# Design review: a nanobody against an MmcQ/YjbR family protein

The target was an MmcQ/YjbR family DNA-binding protein from Acidobacteriota.

Target sequence: MNFDTVRNIGLRLPGVEESTAYGQPALKIHGKLLACLPAHRSAEPASLVVCVDIHDRAELLAAAPDVYYVTEHYMAYSSVLVRLSRVTPDVLRDLLRMAHKFVTRNAAPRSPARKRRKLAPRK

Starting nanobody: QVQLQESGGGLVQPGGSLRLSCAASGFTFSDFLISWVRQAPGEGREWVSSINEDGSRTYYADSVKGRFTIARDNVKNTLYLLMDSLKSDDTAVYYCARADEQTEEVSWGQGTQVTVSS

The site spanned helices and loops, taking in target Asp53 and Ile54, the stretch from Glu72 to Ser78, and Tyr22. Numbering is sequential along each chain and follows no antibody scheme. All structures and effects on binding were computed, and none was measured in a laboratory.

## Round 1: Phe32→Tyr/Leu33→Met

The starting nanobody served as the first lead. In its CDR1, Phe32 had no consistent contact, while Leu33 rested against target Ile54. The substitutions left predicted binding about level and were not kept. Tyr32 found no steady partner, and the longer Met33 also reached target Tyr77 and Ser78, without evident benefit.

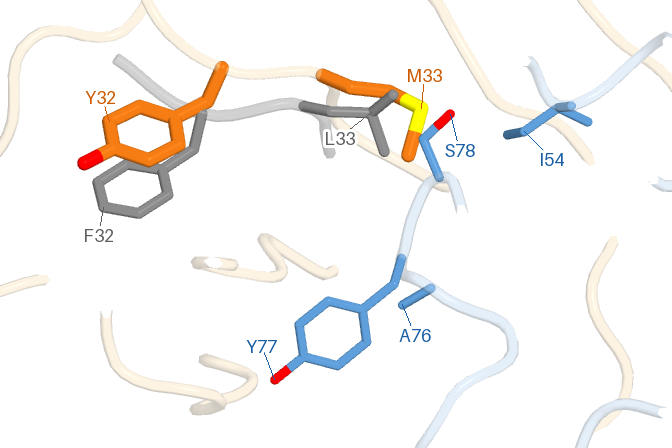
Leu33→Met and Phe32→Tyr with target Ile54, Tyr77 and Ser78, showing old side chains in gray, new ones in orange and target residues in blue. Throughout, dashed lines are the polar contacts of just the one model drawn; the text follows the consensus of the predictions, so the two can differ.

## Round 2: Arg57→Trp/Ala99→Asp

Binder Arg57, in CDR2, formed a salt bridge with target Asp53 but lay near the like-charged target Arg105. Ala99, in CDR3, sat against target Ala76 and Tyr77. A large predicted loss followed, and the binder could not be placed reliably. Removing the bridge or forcing a charge into a snug contact could have been responsible.

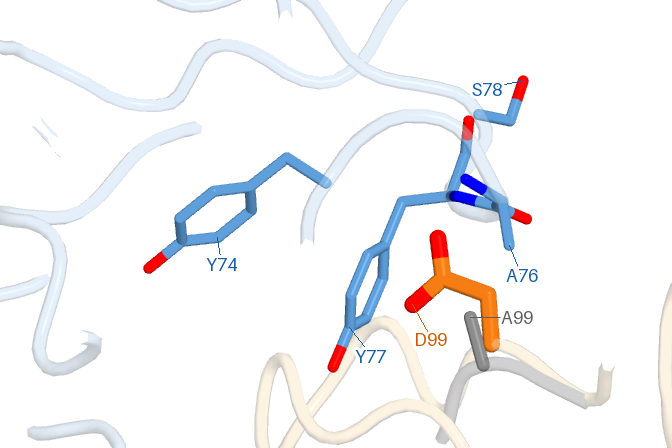
Ala99→Asp, overlaid on the lead's pose, with target Ala76 and Tyr77.

## Round 3: Asp100→Asn/Glu105→Asp

Both CDR3 residues hydrogen-bonded to target Tyr77 through their backbones. The prediction hardly moved, so the lead stayed. Asp105 kept its bond, while Asn100 only grazed target Tyr22 and Tyr77, suggesting that the charge at 100 was dispensable.

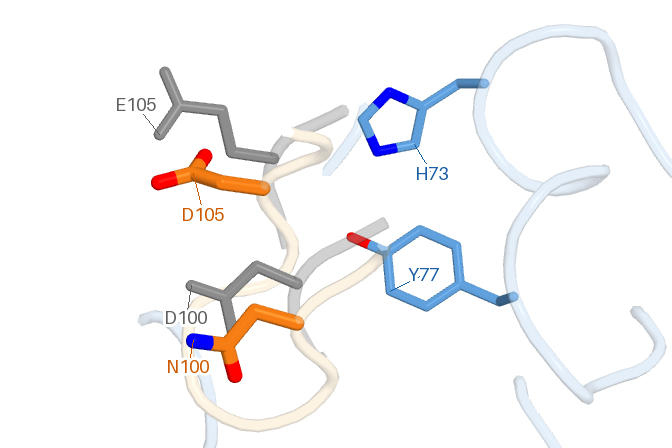
Glu105→Asp and Asp100→Asn beside target His73 and Tyr77.

## Round 4: Ser35→Ala/Glu105→Leu

CDR1 Ser35 brushed target Ala76, and the backbone of binder Glu105 bonded to target Tyr77. This pair brought a large predicted loss and no dependable pose. Both substitutions removed polar groups that may have supported the binder's shape, but the contacts did not explain the result.

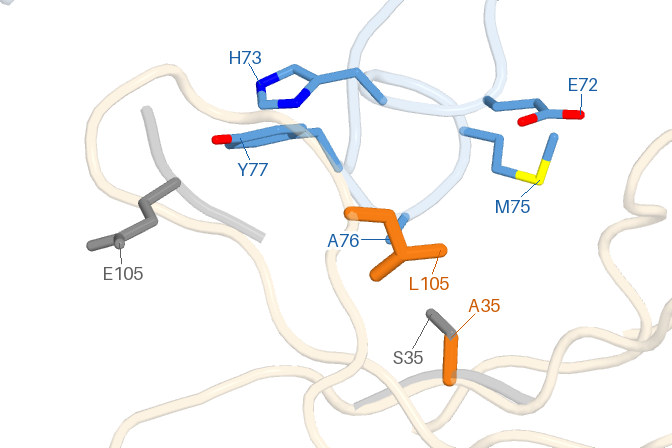
Glu105→Leu and Ser35→Ala, overlaid on the lead's pose, with target Ala76 and Tyr77.

## Round 5: Glu104→Asp/Val106→Thr

In CDR3, Glu104 hydrogen-bonded to target Tyr22, Ala39, His73, Tyr74 and Tyr77, and Val106 leaned on target His73 and Tyr77. Predicted binding was essentially unchanged, and neither substitution was retained. Asp104 bonded to target His73, Tyr74 and Tyr77, and Thr106 to the backbone of His73. These polar contacts perhaps offset the reduced packing.

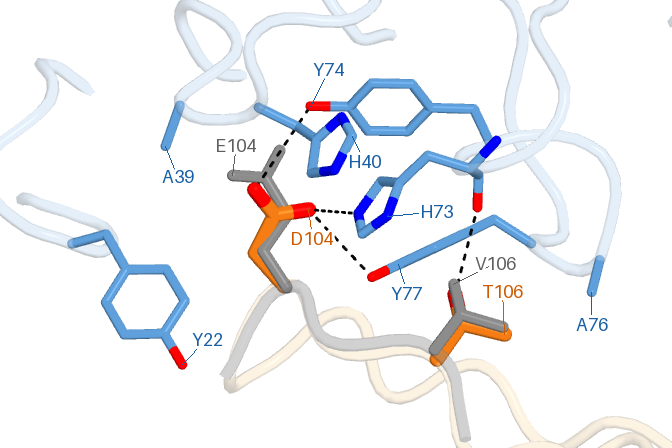
Glu104→Asp and Val106→Thr among target Tyr22, His73, Tyr74 and Tyr77.

## Round 6: Asp100→Leu/Glu104→Met

Binder Asp100 made a backbone bond to target Tyr77, while the Glu104 side chain bonded to target Ala39 and Tyr74. The predicted loss was large, with the binder's placement uncertain. Exchanging two acids for hydrophobic residues may have changed how CDR3 folded.

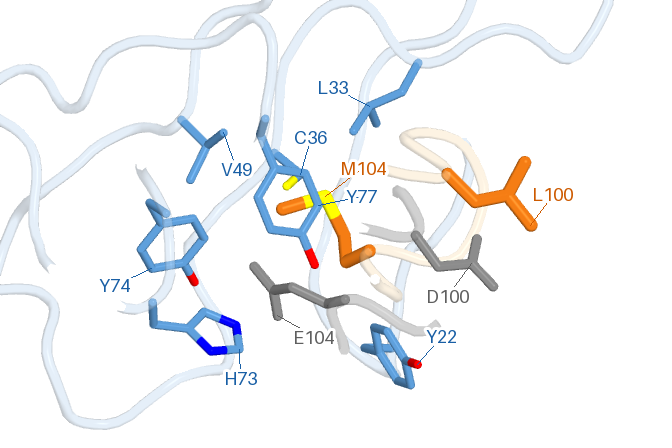
Glu104→Met and Asp100→Leu with target Tyr22, Tyr74 and Tyr77.

## Round 7: Ser50→Leu/Tyr59→Lys

In CDR2, Ser50 lightly touched target Ile54. Tyr59 lay against target Asp53 and Ile54 and hydrogen-bonded to the former. The variant suffered a large predicted loss and had no clear binding mode. Lysine probably replaced the ring poorly, despite the nearby acid, though Leu50 could also have crowded the interface.

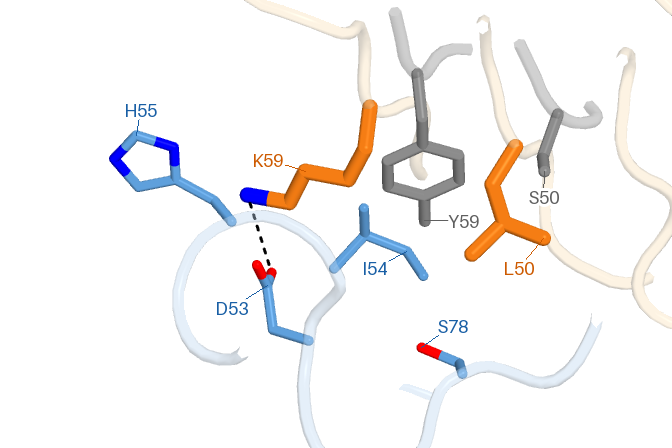
Tyr59→Lys and Ser50→Leu with target Asp53, Ile54 and His55.

## Round 8: Tyr59→Leu/Asp100→Phe

Binder Tyr59 engaged target Asp53 and Ile54, and binder Asp100 bonded to target Tyr77. Replacing them caused a large predicted loss, leaving no trustworthy contacts to examine. Leucine lacks tyrosine's flat ring and hydroxyl, but a hydrophobic residue at 100 was equally suspect after round 6.

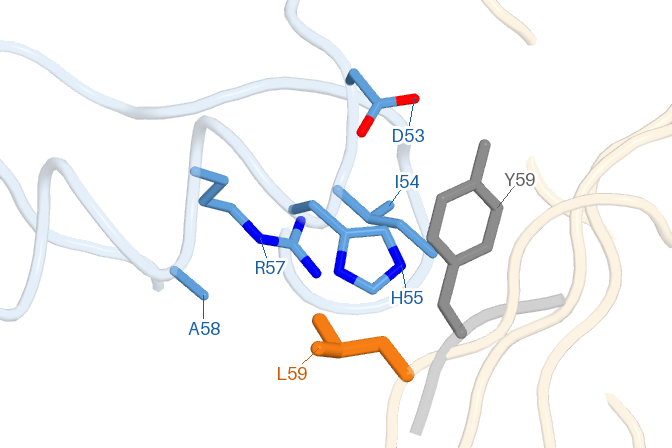
Tyr59→Leu with target Asp53, Ile54 and His55.

## Round 9: Leu33→Lys/Ser35→Val

In CDR1, Leu33 met target Ile54, and Ser35 skimmed target Ala76. The outcome was a large predicted loss with an unresolved pose. A charge beside the nonpolar Ile54 was one plausible cause, and losing the serine hydroxyl, as in round 4, was another.

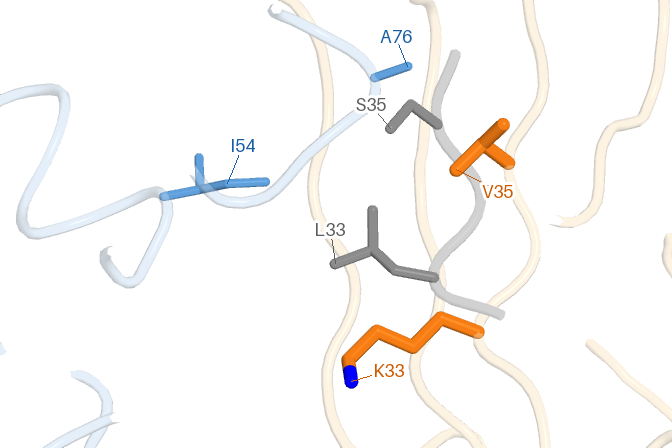
Leu33→Lys and Ser35→Val with target Ile54 and Ala76.

## Round 10: Glu104→Tyr/Glu105→Arg

Binder Glu104 held its hydrogen-bond network around target Tyr22 and Tyr74, and Glu105 its backbone bond to target Tyr77. The pair produced a predicted gain and became the current lead.

Tyr104 rested on target Tyr22, binder Arg105 kept the backbone bond, and Val106 added contact with target Ala76. However, the network at 104 disappeared, as did binder Arg57's salt bridge and the backbone bond from framework Arg45 to target Glu72. The contacts thus did not explain the gain, although less negative charge on CDR3 may have helped.

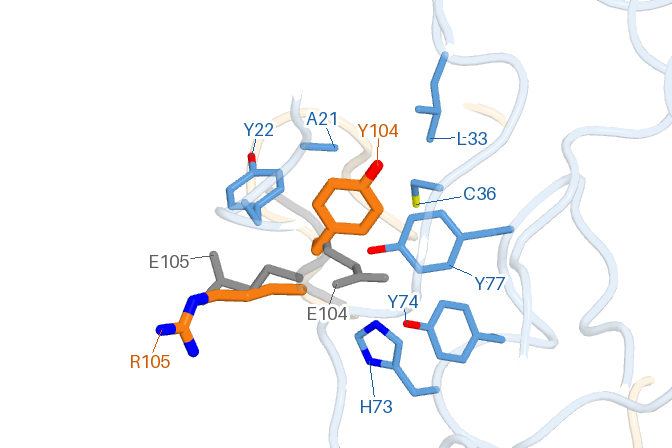
Glu104→Tyr and Glu105→Arg with target Tyr22, His73 and Tyr77.

## Round 11: Arg57→Gln/Val106→Pro

In the current lead, Arg57 only grazed target Asp53, while Val106 nestled against target His73, Ala76 and Tyr77. A large predicted loss resulted, and no reliable complex emerged. Proline may have distorted the CDR3 backbone, though its effect could not be separated from that of Gln57.

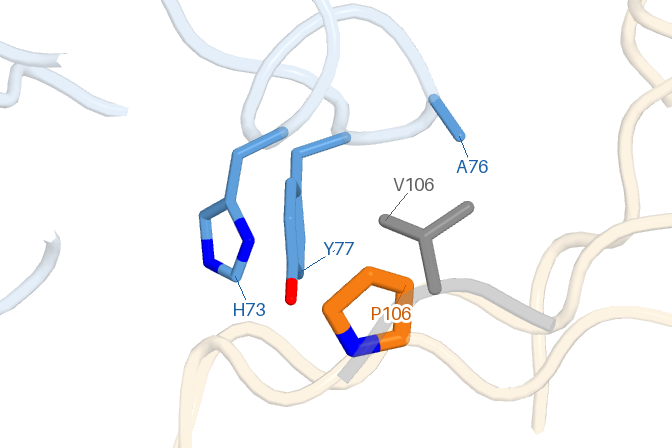
Val106→Pro with target His73, Ala76 and Tyr77.

## Round 12: Leu33→Met/Tyr104→Gly

Binder Leu33 contacted target Ile54, and binder Tyr104 contacted target Tyr22. Neither a predicted gain nor a loss was apparent, and the current lead stood. Met33 again reached target Tyr77 and Ser78, Gly104 made backbone bonds to target His73 and Tyr77, and binder Tyr59 lost contact with target His55. The ring at 104 therefore seemed unnecessary.

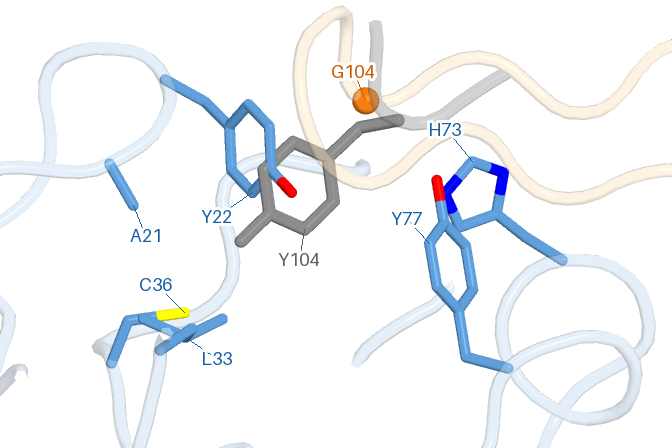
Tyr104→Gly with target Tyr22, His73 and Tyr77.

## Round 13: Tyr59→Thr/Val106→Ile

Binder Tyr59 covered target Asp53, Ile54 and His55, and Val106 fitted against target His73, Ala76 and Tyr77. The substitutions gave a large predicted loss without a credible pose. Threonine was probably too short to replace tyrosine, and isoleucine's extra carbon may also have fitted poorly.

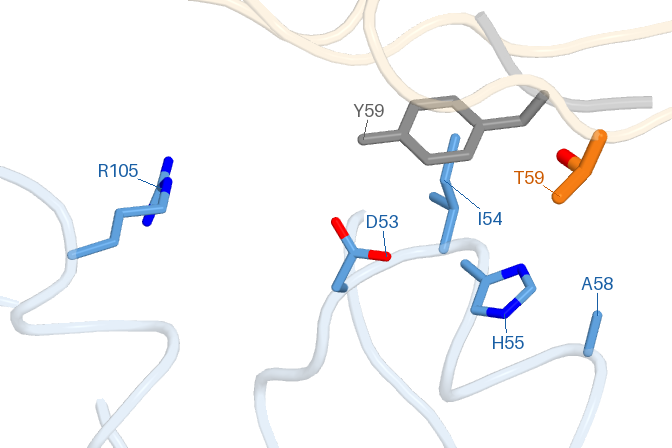
Tyr59→Thr with target Asp53, Ile54 and His55.

## Round 14: Arg57→Asp/Val106→Phe

Binder Arg57 lay at the edge of target Asp53, while Val106 touched target His73, Ala76 and Tyr77. The predicted loss was again large and the placement doubtful. Asp57 could have repelled target Asp53, or phenylalanine could have overfilled valine's space.

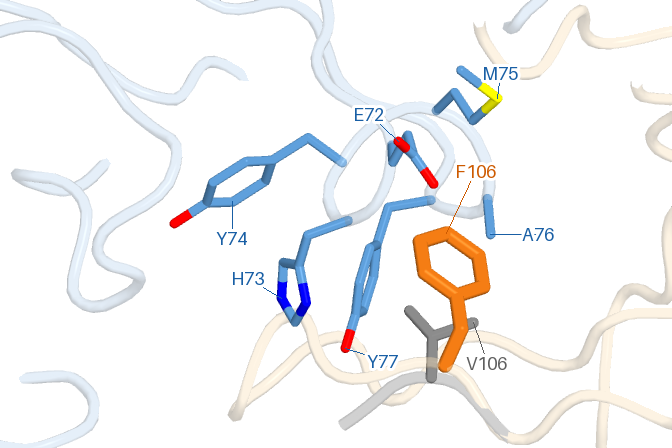
Val106→Phe, overlaid on the lead's pose, with target His73, Ala76 and Tyr77.

## Round 15: Tyr104→Leu/Arg105→Leu

Binder Tyr104 lay on target Tyr22, and binder Arg105 bonded through its backbone to target Tyr77. Two leucines led to a large predicted loss and no settled pose. Leu105 had also featured in round 4, suggesting that this position needed a polar side chain, though neither round isolated it.

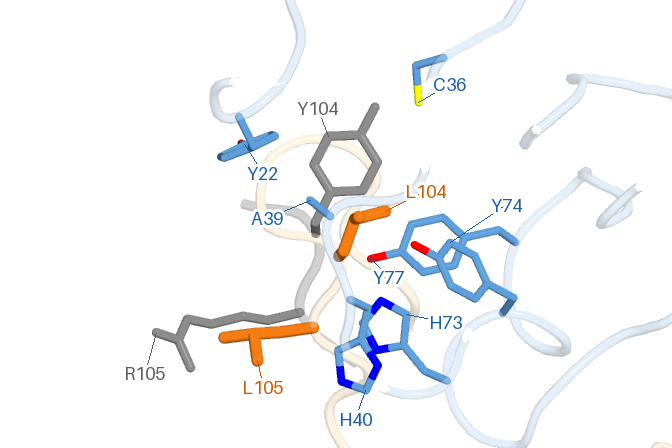
Tyr104→Leu and Arg105→Leu, overlaid on the lead's pose, with target Tyr22 and Tyr77.

## Round 16: Ala99→Gly/Tyr104→Asp

Binder Ala99 sat against target Ala76 and Tyr77, and Tyr104 against target Tyr22. A predicted gain made this variant the current lead. Gly99 touched its neighbors only lightly, while Asp104 kept the Tyr22 contact and bonded to target His73 through both backbone and side chain. Binder Tyr59 lost contact with target His55. Glycine may have let CDR3 settle into these bonds, but neither substitution could be credited alone.

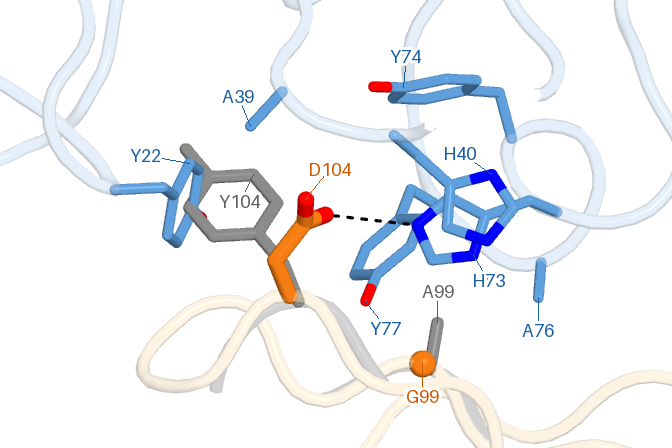
Tyr104→Asp and Ala99→Gly with target Tyr22, His73, Ala76 and Tyr77.

## Ala99→Gly/Glu104→Asp/Glu105→Arg

Round 16 gave the best design, whose three CDR3 substitutions amounted to a large predicted gain over the start, with a confidently modelled interface.

Final sequence: QVQLQESGGGLVQPGGSLRLSCAASGFTFSDFLISWVRQAPGEGREWVSSINEDGSRTYYADSVKGRFTIARDNVKNTLYLLMDSLKSDDTAVYYCARGDEQTDRVSWGQGTQVTVSS

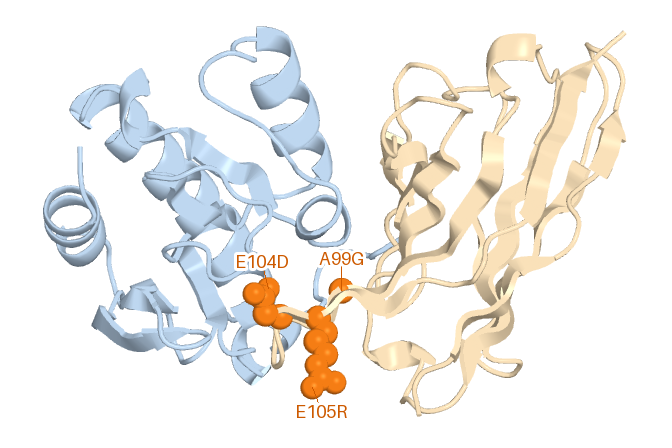
The whole complex, with the target pale blue, the binder pale orange and side chains that differ from the start as orange spheres.

## What the predictions favored

The modelled interface rested on two patches. Around target Ile54, the predictions favored hydrophobic or aromatic binder residues: Leu or Met at 33, Trp47, and Tyr59, which also bonded to target Asp53. Along target Glu72 to Tyr77, they favored CDR3 backbone bonds, a tiny residue at 99, polar residues at 100 and 105, and a valine-sized one at 106. Position 104 accepted Glu, Asp, Tyr or Gly, with Asp in the best combination.

Several contributing binder positions were never varied. Val37 and Trp47 covered target Met75, Glu101 engaged target Tyr22 and Tyr77, and Arg45 and Trp108 met target Glu72, the arginine through a salt bridge.

The predictions disfavored every variant that replaced binder Ser35, Arg57 or Tyr59. The same held for those with a charge at 33 or 99, Leu at 50, hydrophobic residues at 100 or 105, Met or Leu at 104, or Pro, Ile or Phe at 106. Because all substitutions came in pairs, some of these may be harmless alone.